Engineer: Which surface of the target does this binder cover?

Analyst: The target is a response regulator transcription factor from Micromonosporaceae, possibly just one domain of it. The binder, a nanobody, covers a mostly helical face with a hydrophobic patch and an acidic stretch. Every structure and outcome here is computed, not measured.

Engineer: These are the sequences, numbered sequentially rather than by an antibody scheme.

Target: MLTALQHEIVRMLARGASDRHIAHRLGLGLRTVQRHVSTIMQLLRVQSRFEAGVAVTRAGLLEELDAGARRSTDPTPDRPGGSGATT

Starting nanobody: QVQLVETGGGLVQTGGSLRLSCKASGRDVIIGVMGWFRQAPGKERDFVAKINWLRETTTYADSVKGRFTISRDNASNMVYLLMNNLKPEDTAVYYCAARSLLSLVLGSVGRYDYWGQGTQVTVSS

Computed backbone of the complex, before any changes:
Amino acid sequence: MLTALQHEIVRMLARGASDRHIAHRLGLGLRTVQRHVSTIMQLLRVQSRFEAGVAVTRAGLLEELDAGARRSTDPTPDRPGGSGATT
Amino acid sequence: QVQLVETGGGLVQTGGSLRLSCKASGRDVIIGVMGWFRQAPGKERDFVAKINWLRETTTYADSVKGRFTISRDNASNMVYLLMNNLKPEDTAVYYCAARSLLSLVLGSVGRYDYWGQGTQVTVSS
Repeated sequence: MLTALQHEIVRMLARGASDRHIAHRLGLGLRTVQRHVSTIMQLLRVQSRFEAGVAVTRAGLLEELDAGARRSTDPTPDRPGGSGATT
Repeated sequence: QVQLVETGGGLVQTGGSLRLSCKASGRDVIIGVMGWFRQAPGKERDFVAKINWLRETTTYADSVKGRFTISRDNASNMVYLLMNNLKPEDTAVYYCAARSLLSLVLGSVGRYDYWGQGTQVTVSS
């Protein structure tokens, strides 16, 4: 399950923070941060911190710029791929 | 996999208030966006509000701006929709939905990966 802690680590990675800076800011041990970062990179299917930072930054900005509410014509909530609300 | 469960729906008079809750549970997923949609009988599902956890920003449909507030609990995977000054046209089934960070990274367009089963909100005159 994703935690508020993991979201903060993701945001700090996107800003280019080092593991040491993240550990200091969040009051965590360095190895604990390193494990979280490794897990995050696996879940995002990225191979480096640079790729992680670029990917997260791009995704956040594009989602924010997705201007419109969208309607969904699906009759039920569980549709993989292509579903969303439009207006 | 993520499971979303809505609570807090019900019957309320015009001008009243309700707070909807959505609990996200599951593992091996980073959620990037959570939102609320609604569907009135015979109508398409409409966007209501979303919260972007990466940018820490909120977005609202024009029809609910100033009346509805989306928020989240930092200590849990809970998202809330506080609905004030409710009107009969707000009557609908309200759905919680989520977009994974991975789906956003892979370039999905407007797609929500996970949906709750919905909770009924009925606003009477």

The first round is L101D/L104F, both in CDR3. How does it fare?

Analyst: It is predicted to weaken binding greatly, so the start stays. Binder L101 lay against target V10 and L44, and L104 against target E63. The variant has no reliable placement. Burying aspartate in a hydrophobic patch is probably costly, but neither edit is isolated.

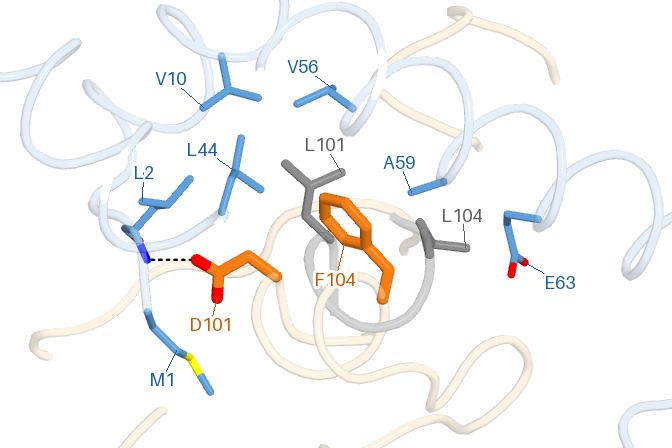
L101D/L104F near target V10, L44 and E63, with old side chains gray, new ones orange and target residues blue. Throughout, dashed lines are the polar contacts of just the one model drawn; the text follows the consensus of the predictions, so the two can differ.

Engineer: What about R99G/L104R, also in CDR3?

Analyst: This pair is predicted to strengthen binding and becomes the best design so far. Position 99 gives up its salt bridge to target E63, but R104 forms one and also touches target A59. Binder K50 gains a bridge to target D66. Arginine plausibly suits this acidic edge better than leucine, though the edits share the credit.

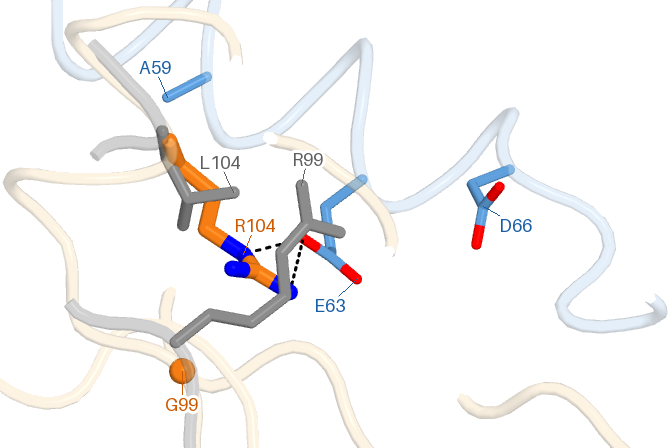
R99G/L104R with target A59, E63 and D66.

Engineer: And N52H/V109N, in CDR2 and CDR3?

Analyst: Predicted binding is much weaker, with no dependable pose, so both are dropped. Binder N52 hydrogen-bonded to the target's G60 backbone, while V109 rested on target L62, E63 and D66. Histidine may fit poorly, or asparagine may spoil the nonpolar contact.

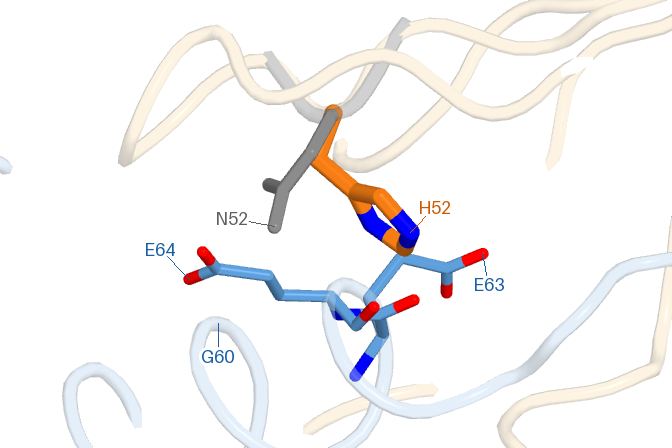
N52H laid onto the earlier design's pose, with target G60, E63 and E64.

Engineer: How does V109I do alone?

Analyst: It leaves predicted binding about the same and is not kept. Isoleucine meets the same target residues, L62, E63 and D66, so its extra carbon seems tolerated without adding anything.

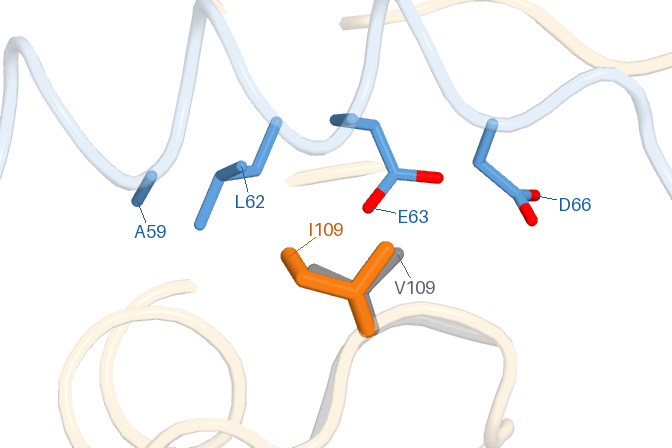
V109I with target A59, L62, E63 and D66.

Engineer: Next is D28I/L106R, in CDR1 and CDR3.

Analyst: That is predicted to weaken binding, and we leave it behind. Position 28 only grazes target M1 and L43 either way, while 106 goes from brushing target R45 to brushing L62 and D66. The binder shifts, gaining contacts with target M1 but losing those from its I30 to target I40 and its K50 to target D66. Such faint contacts at the edited sites don't explain the movement.

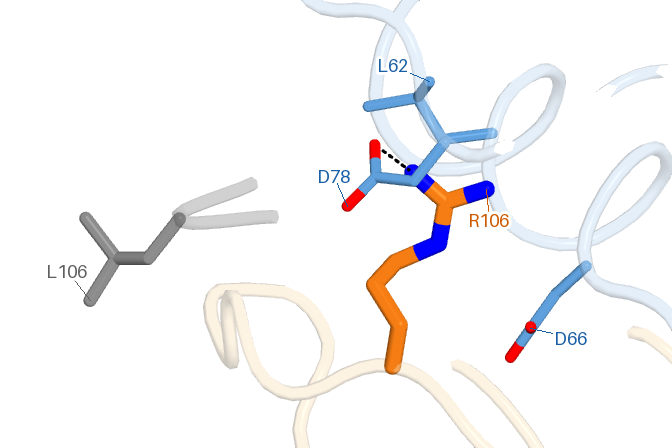
L106R with target L62, D66 and D78, the old binder laid onto the new pose.

Engineer: What happens with R55I/R111K, in CDR2 and CDR3?

Analyst: Binding is predicted to weaken, so neither stays. Binder R55 lay along target G60, L61 and E64, forming a salt bridge with E64. Isoleucine keeps only an uncharged contact with E64. Position 111 makes no consistent contact either way, so losing arginine's reach and charge at 55 is the likelier cause.

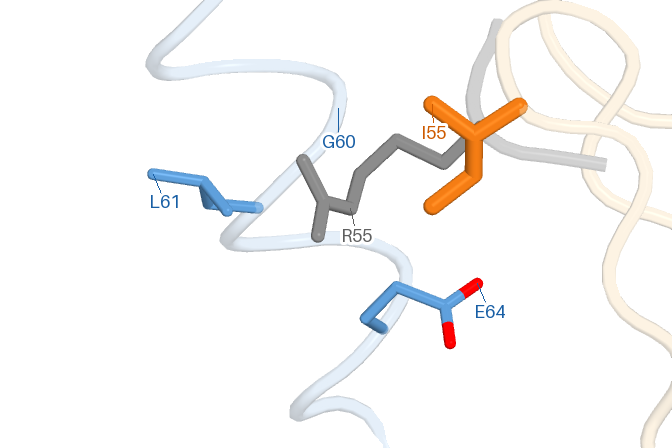
R55I with target G60, L61 and E64.

Engineer: And W53F, in CDR2?

Analyst: It is predicted to strengthen binding, giving a new best design so far. Phenylalanine loses tryptophan's hydrogen bond to target H7, but still lies against it, keeps the backbone hydrogen bond to target R11 and reaches target L2. The smaller ring may let the binder settle better: it shifts, and its V29 gains a backbone hydrogen bond with target M1.

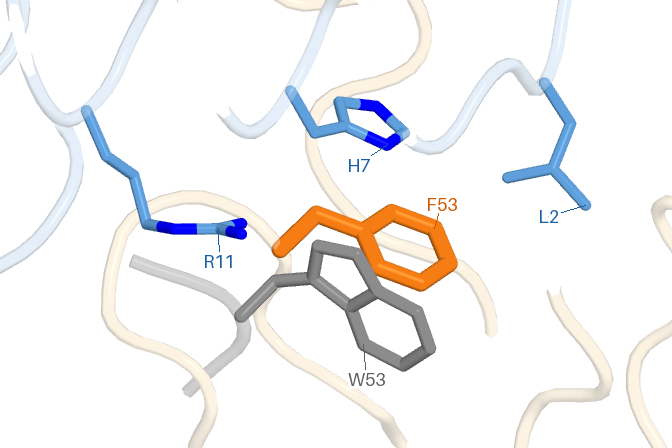
W53F with target L2, H7 and R11.

Engineer: Where does R55S/V109G leave us?

Analyst: With far weaker predicted binding, so we discard it. Serine at 55 hydrogen-bonds to target E64 but cannot replace the salt bridge or cover G60 and L61. Glycine at 109 leaves target L62, E63 and D66, merely skimming T87. The binder moves, and its K50 loses its bridge to target D66. Either shortened side chain could be responsible.

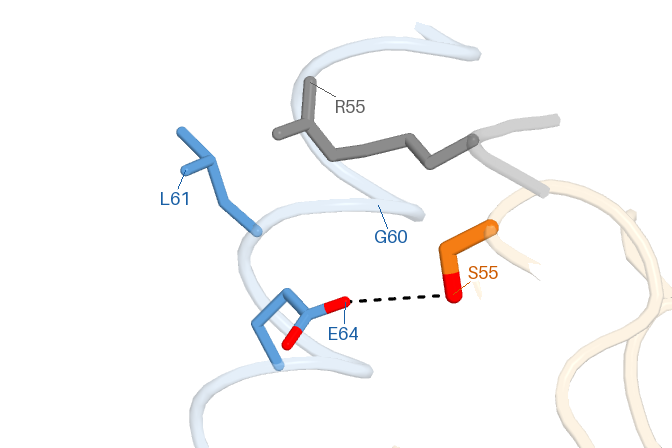
R55S with target G60, L61 and E64.

Engineer: What about L54E/V109N, in CDR2 and CDR3?

Analyst: A large weakening of binding is predicted, without a trustworthy pose, and the pair is set aside. Binder L54 covered target A59 and G60, which offer glutamate no countercharge. V109N again removes a nonpolar side chain beside target L62, so the blame cannot be divided.

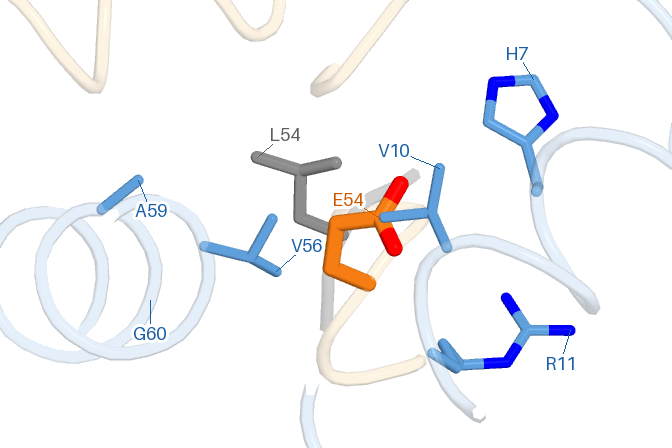
L54E with target H7, V10, R11, V56, A59 and G60.

Engineer: How about V105I, in CDR3?

Analyst: Predicted binding is essentially unchanged, so valine stays. Isoleucine retains target A55 and adds L44, while binder V29 loses its hydrogen bond with target M1. The gain and loss may cancel.

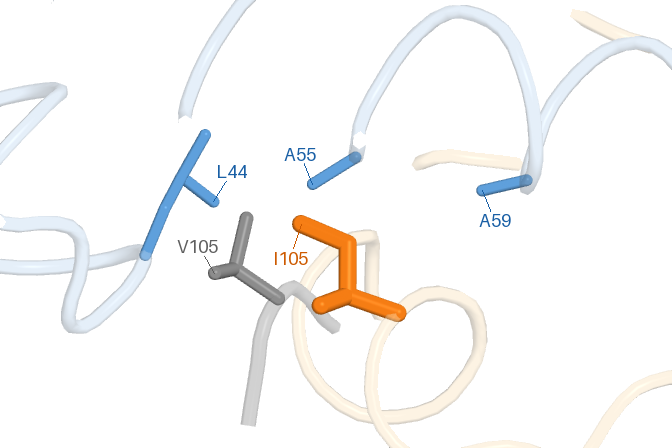
V105I with target L44, A55 and A59.

Engineer: And L102Q, in the same loop?

Analyst: It makes no clear difference to predicted binding and is not adopted. Leucine touched target L44 and R45, whereas glutamine touches L43. Tolerance of a polar residue suggests this position lies at the rim of the hydrophobic patch.

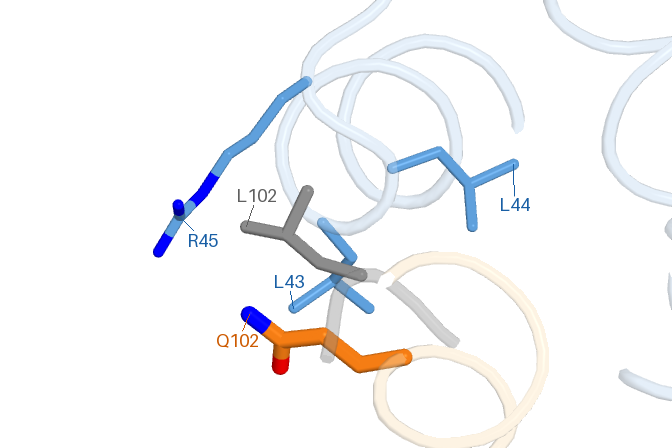
L102Q with target L43, L44 and R45.

Engineer: What does V105I/S108G do, both in CDR3?

Analyst: Together they are predicted to strengthen binding, and both enter the best design so far. I105 again adds target L44 to A55. Binder S108 had no lasting contact, and glycine only brushes target L62. Since V105I alone was neutral, S108G seems to matter, by itself or in combination. Glycine may ease the loop's turn, but the contacts don't establish that.

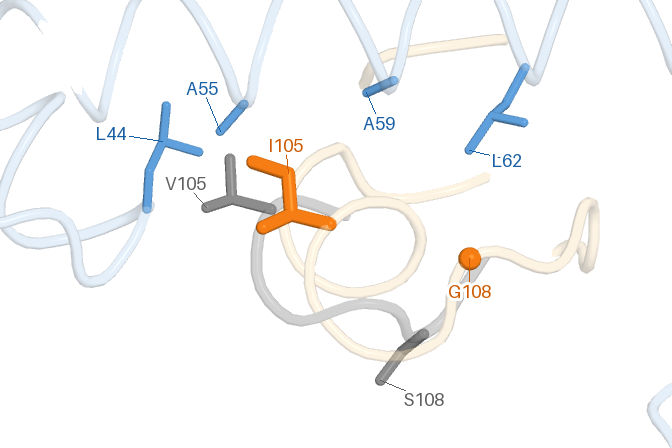
V105I/S108G with target L44, A55, A59 and L62.

Engineer: Next comes F53M/L101I, in CDR2 and CDR3.

Analyst: It is predicted to weaken binding sharply and is not carried forward. Both positions keep their partners: target H7 and R11 for 53, target L44 for 101. Yet the binder shifts, and its I105 loses target L44. Losing a flat ring or moving leucine's branch point could alter the fit, though the contacts leave the size of the drop unexplained.

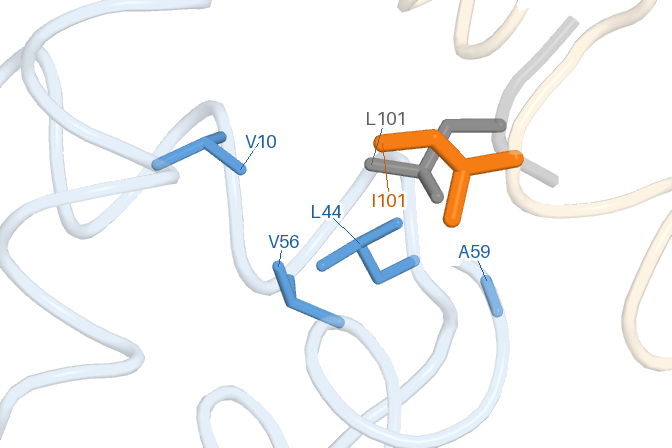
L101I with target V10, L44, V56 and A59.

Engineer: And L54F/G108K, in those same loops?

Analyst: Predicted binding weakens greatly, so the best design so far stands. Phenylalanine at 54 leaves target A59 and G60 for H7, V10, R11 and V56, and binder N52 loses its hydrogen bond to target G60. Lysine at 108 finds no regular partner. The ring may displace CDR2, or the loss of glycine may strain CDR3.

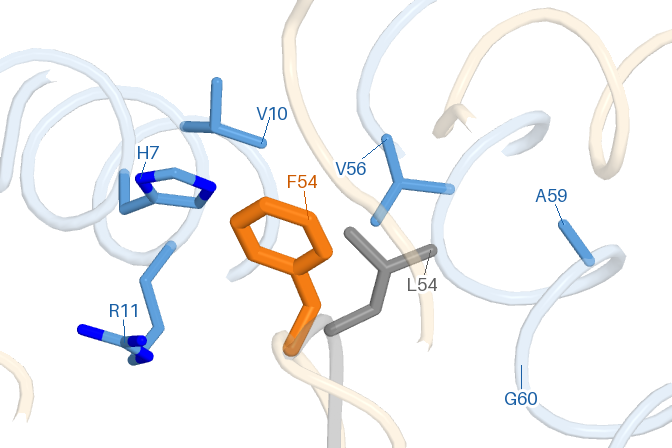
L54F with target H7, V10, R11, V56, A59 and G60.

Engineer: How does R55S/R104K compare?

Analyst: It is predicted to bind far more weakly, and both arginines stay. Serine at 55 now makes no stable contact. In the best design so far, R104 bridges target E63 and D66 and lies against A59 and L62. Lysine keeps only the E63 bridge, and the binder repositions. Charge alone may not replace arginine's broad tip, although R55S confounds the comparison.

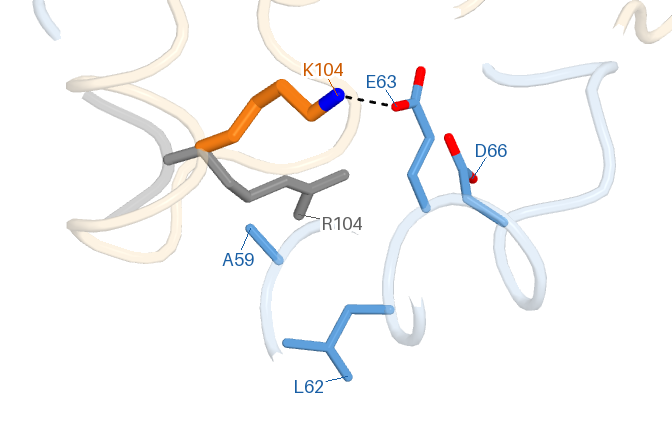
R104K with target A59, L62, E63 and D66.

Engineer: What about D28N/T57W, in CDR1 and CDR2?

Analyst: The prediction is much weaker binding, so neither is retained. Position 28 still just skims target M1 and L43. Tryptophan at 57 spreads over target E63, E64 and A67 but loses threonine's hydrogen bond to E64. The binder shifts, and its N52 lets go of target G60. Bulk at 57 is the likelier culprit.

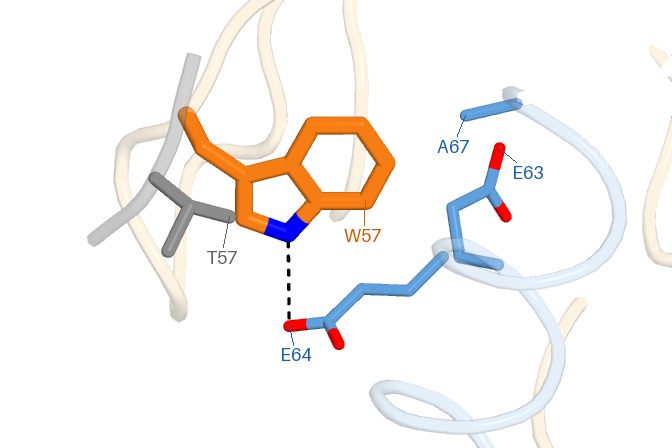
T57W with target E63, E64 and A67.

Engineer: And I31K/L101E, in CDR1 and CDR3?

Analyst: Binding is predicted to weaken severely, with no credible pose, and the pair is dropped. Binder I31 made a backbone hydrogen bond to target H7, and L101 touched target L44. Lysine could in principle keep a backbone bond, so glutamate in the hydrophobic patch is the stronger suspect, though it isn't isolated.

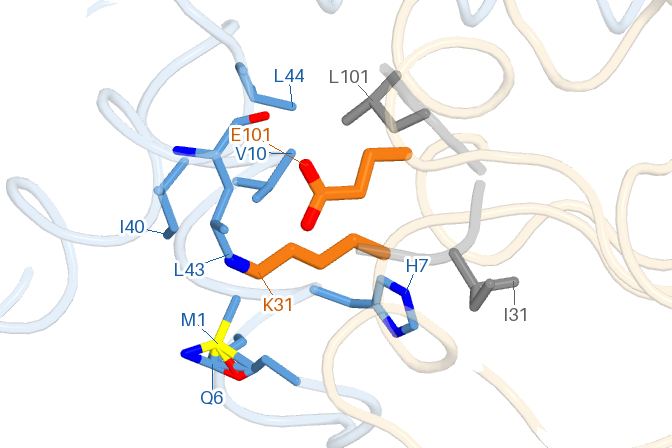
I31K/L101E laid onto the earlier design's pose, with target H7, V10, I40, L43 and L44.

Engineer: Which design is best overall?

Analyst: The one carrying W53F/R99G/L104R/V105I/S108G. Its modelled interface is confident, and it is predicted to bind far more strongly than the start.

Its sequence is: QVQLVETGGGLVQTGGSLRLSCKASGRDVIIGVMGWFRQAPGKERDFVAKINFLRETTTYADSVKGRFTISRDNASNMVYLLMNNLKPEDTAVYYCAAGSLLSRILGGVGRYDYWGQGTQVTVSS

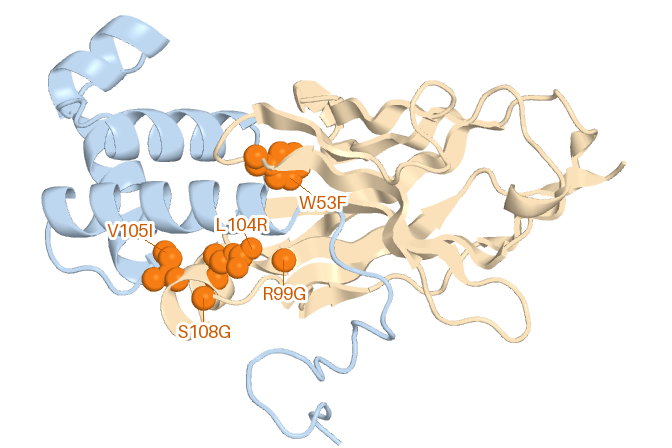
The final complex, with the target pale blue, the binder pale orange and side chains differing from the start as orange spheres.

Engineer: So what does this target want from a binder?

Analyst: The predictions favor positive and hydrogen-bonding side chains along the target's acidic E63, E64 and D66. The binder supplies arginines at 55 and 104, lysine at 50, and the small polar N52 and T57.

On the hydrophobic patch formed by target I40, L43, L44 and A55, they favor aliphatic residues: binder I30, L101 and I105. Phenylalanine at 53 suits target H7, with binder E56 pairing with target R11 nearby, and leucine at 54 suits target A59 and G60. Glycine is favored at 108 alongside I105, 109 accepts valine or isoleucine, and 102 tolerates glutamine.

They argue against acids at 54 or 101, even isoleucine at 101, bulky rings at 54 or 57, shorter replacements for either arginine, and asparagine or glycine at 109. Those warnings come from paired edits, so each is an inference. Touching more target residues does not by itself improve predicted binding.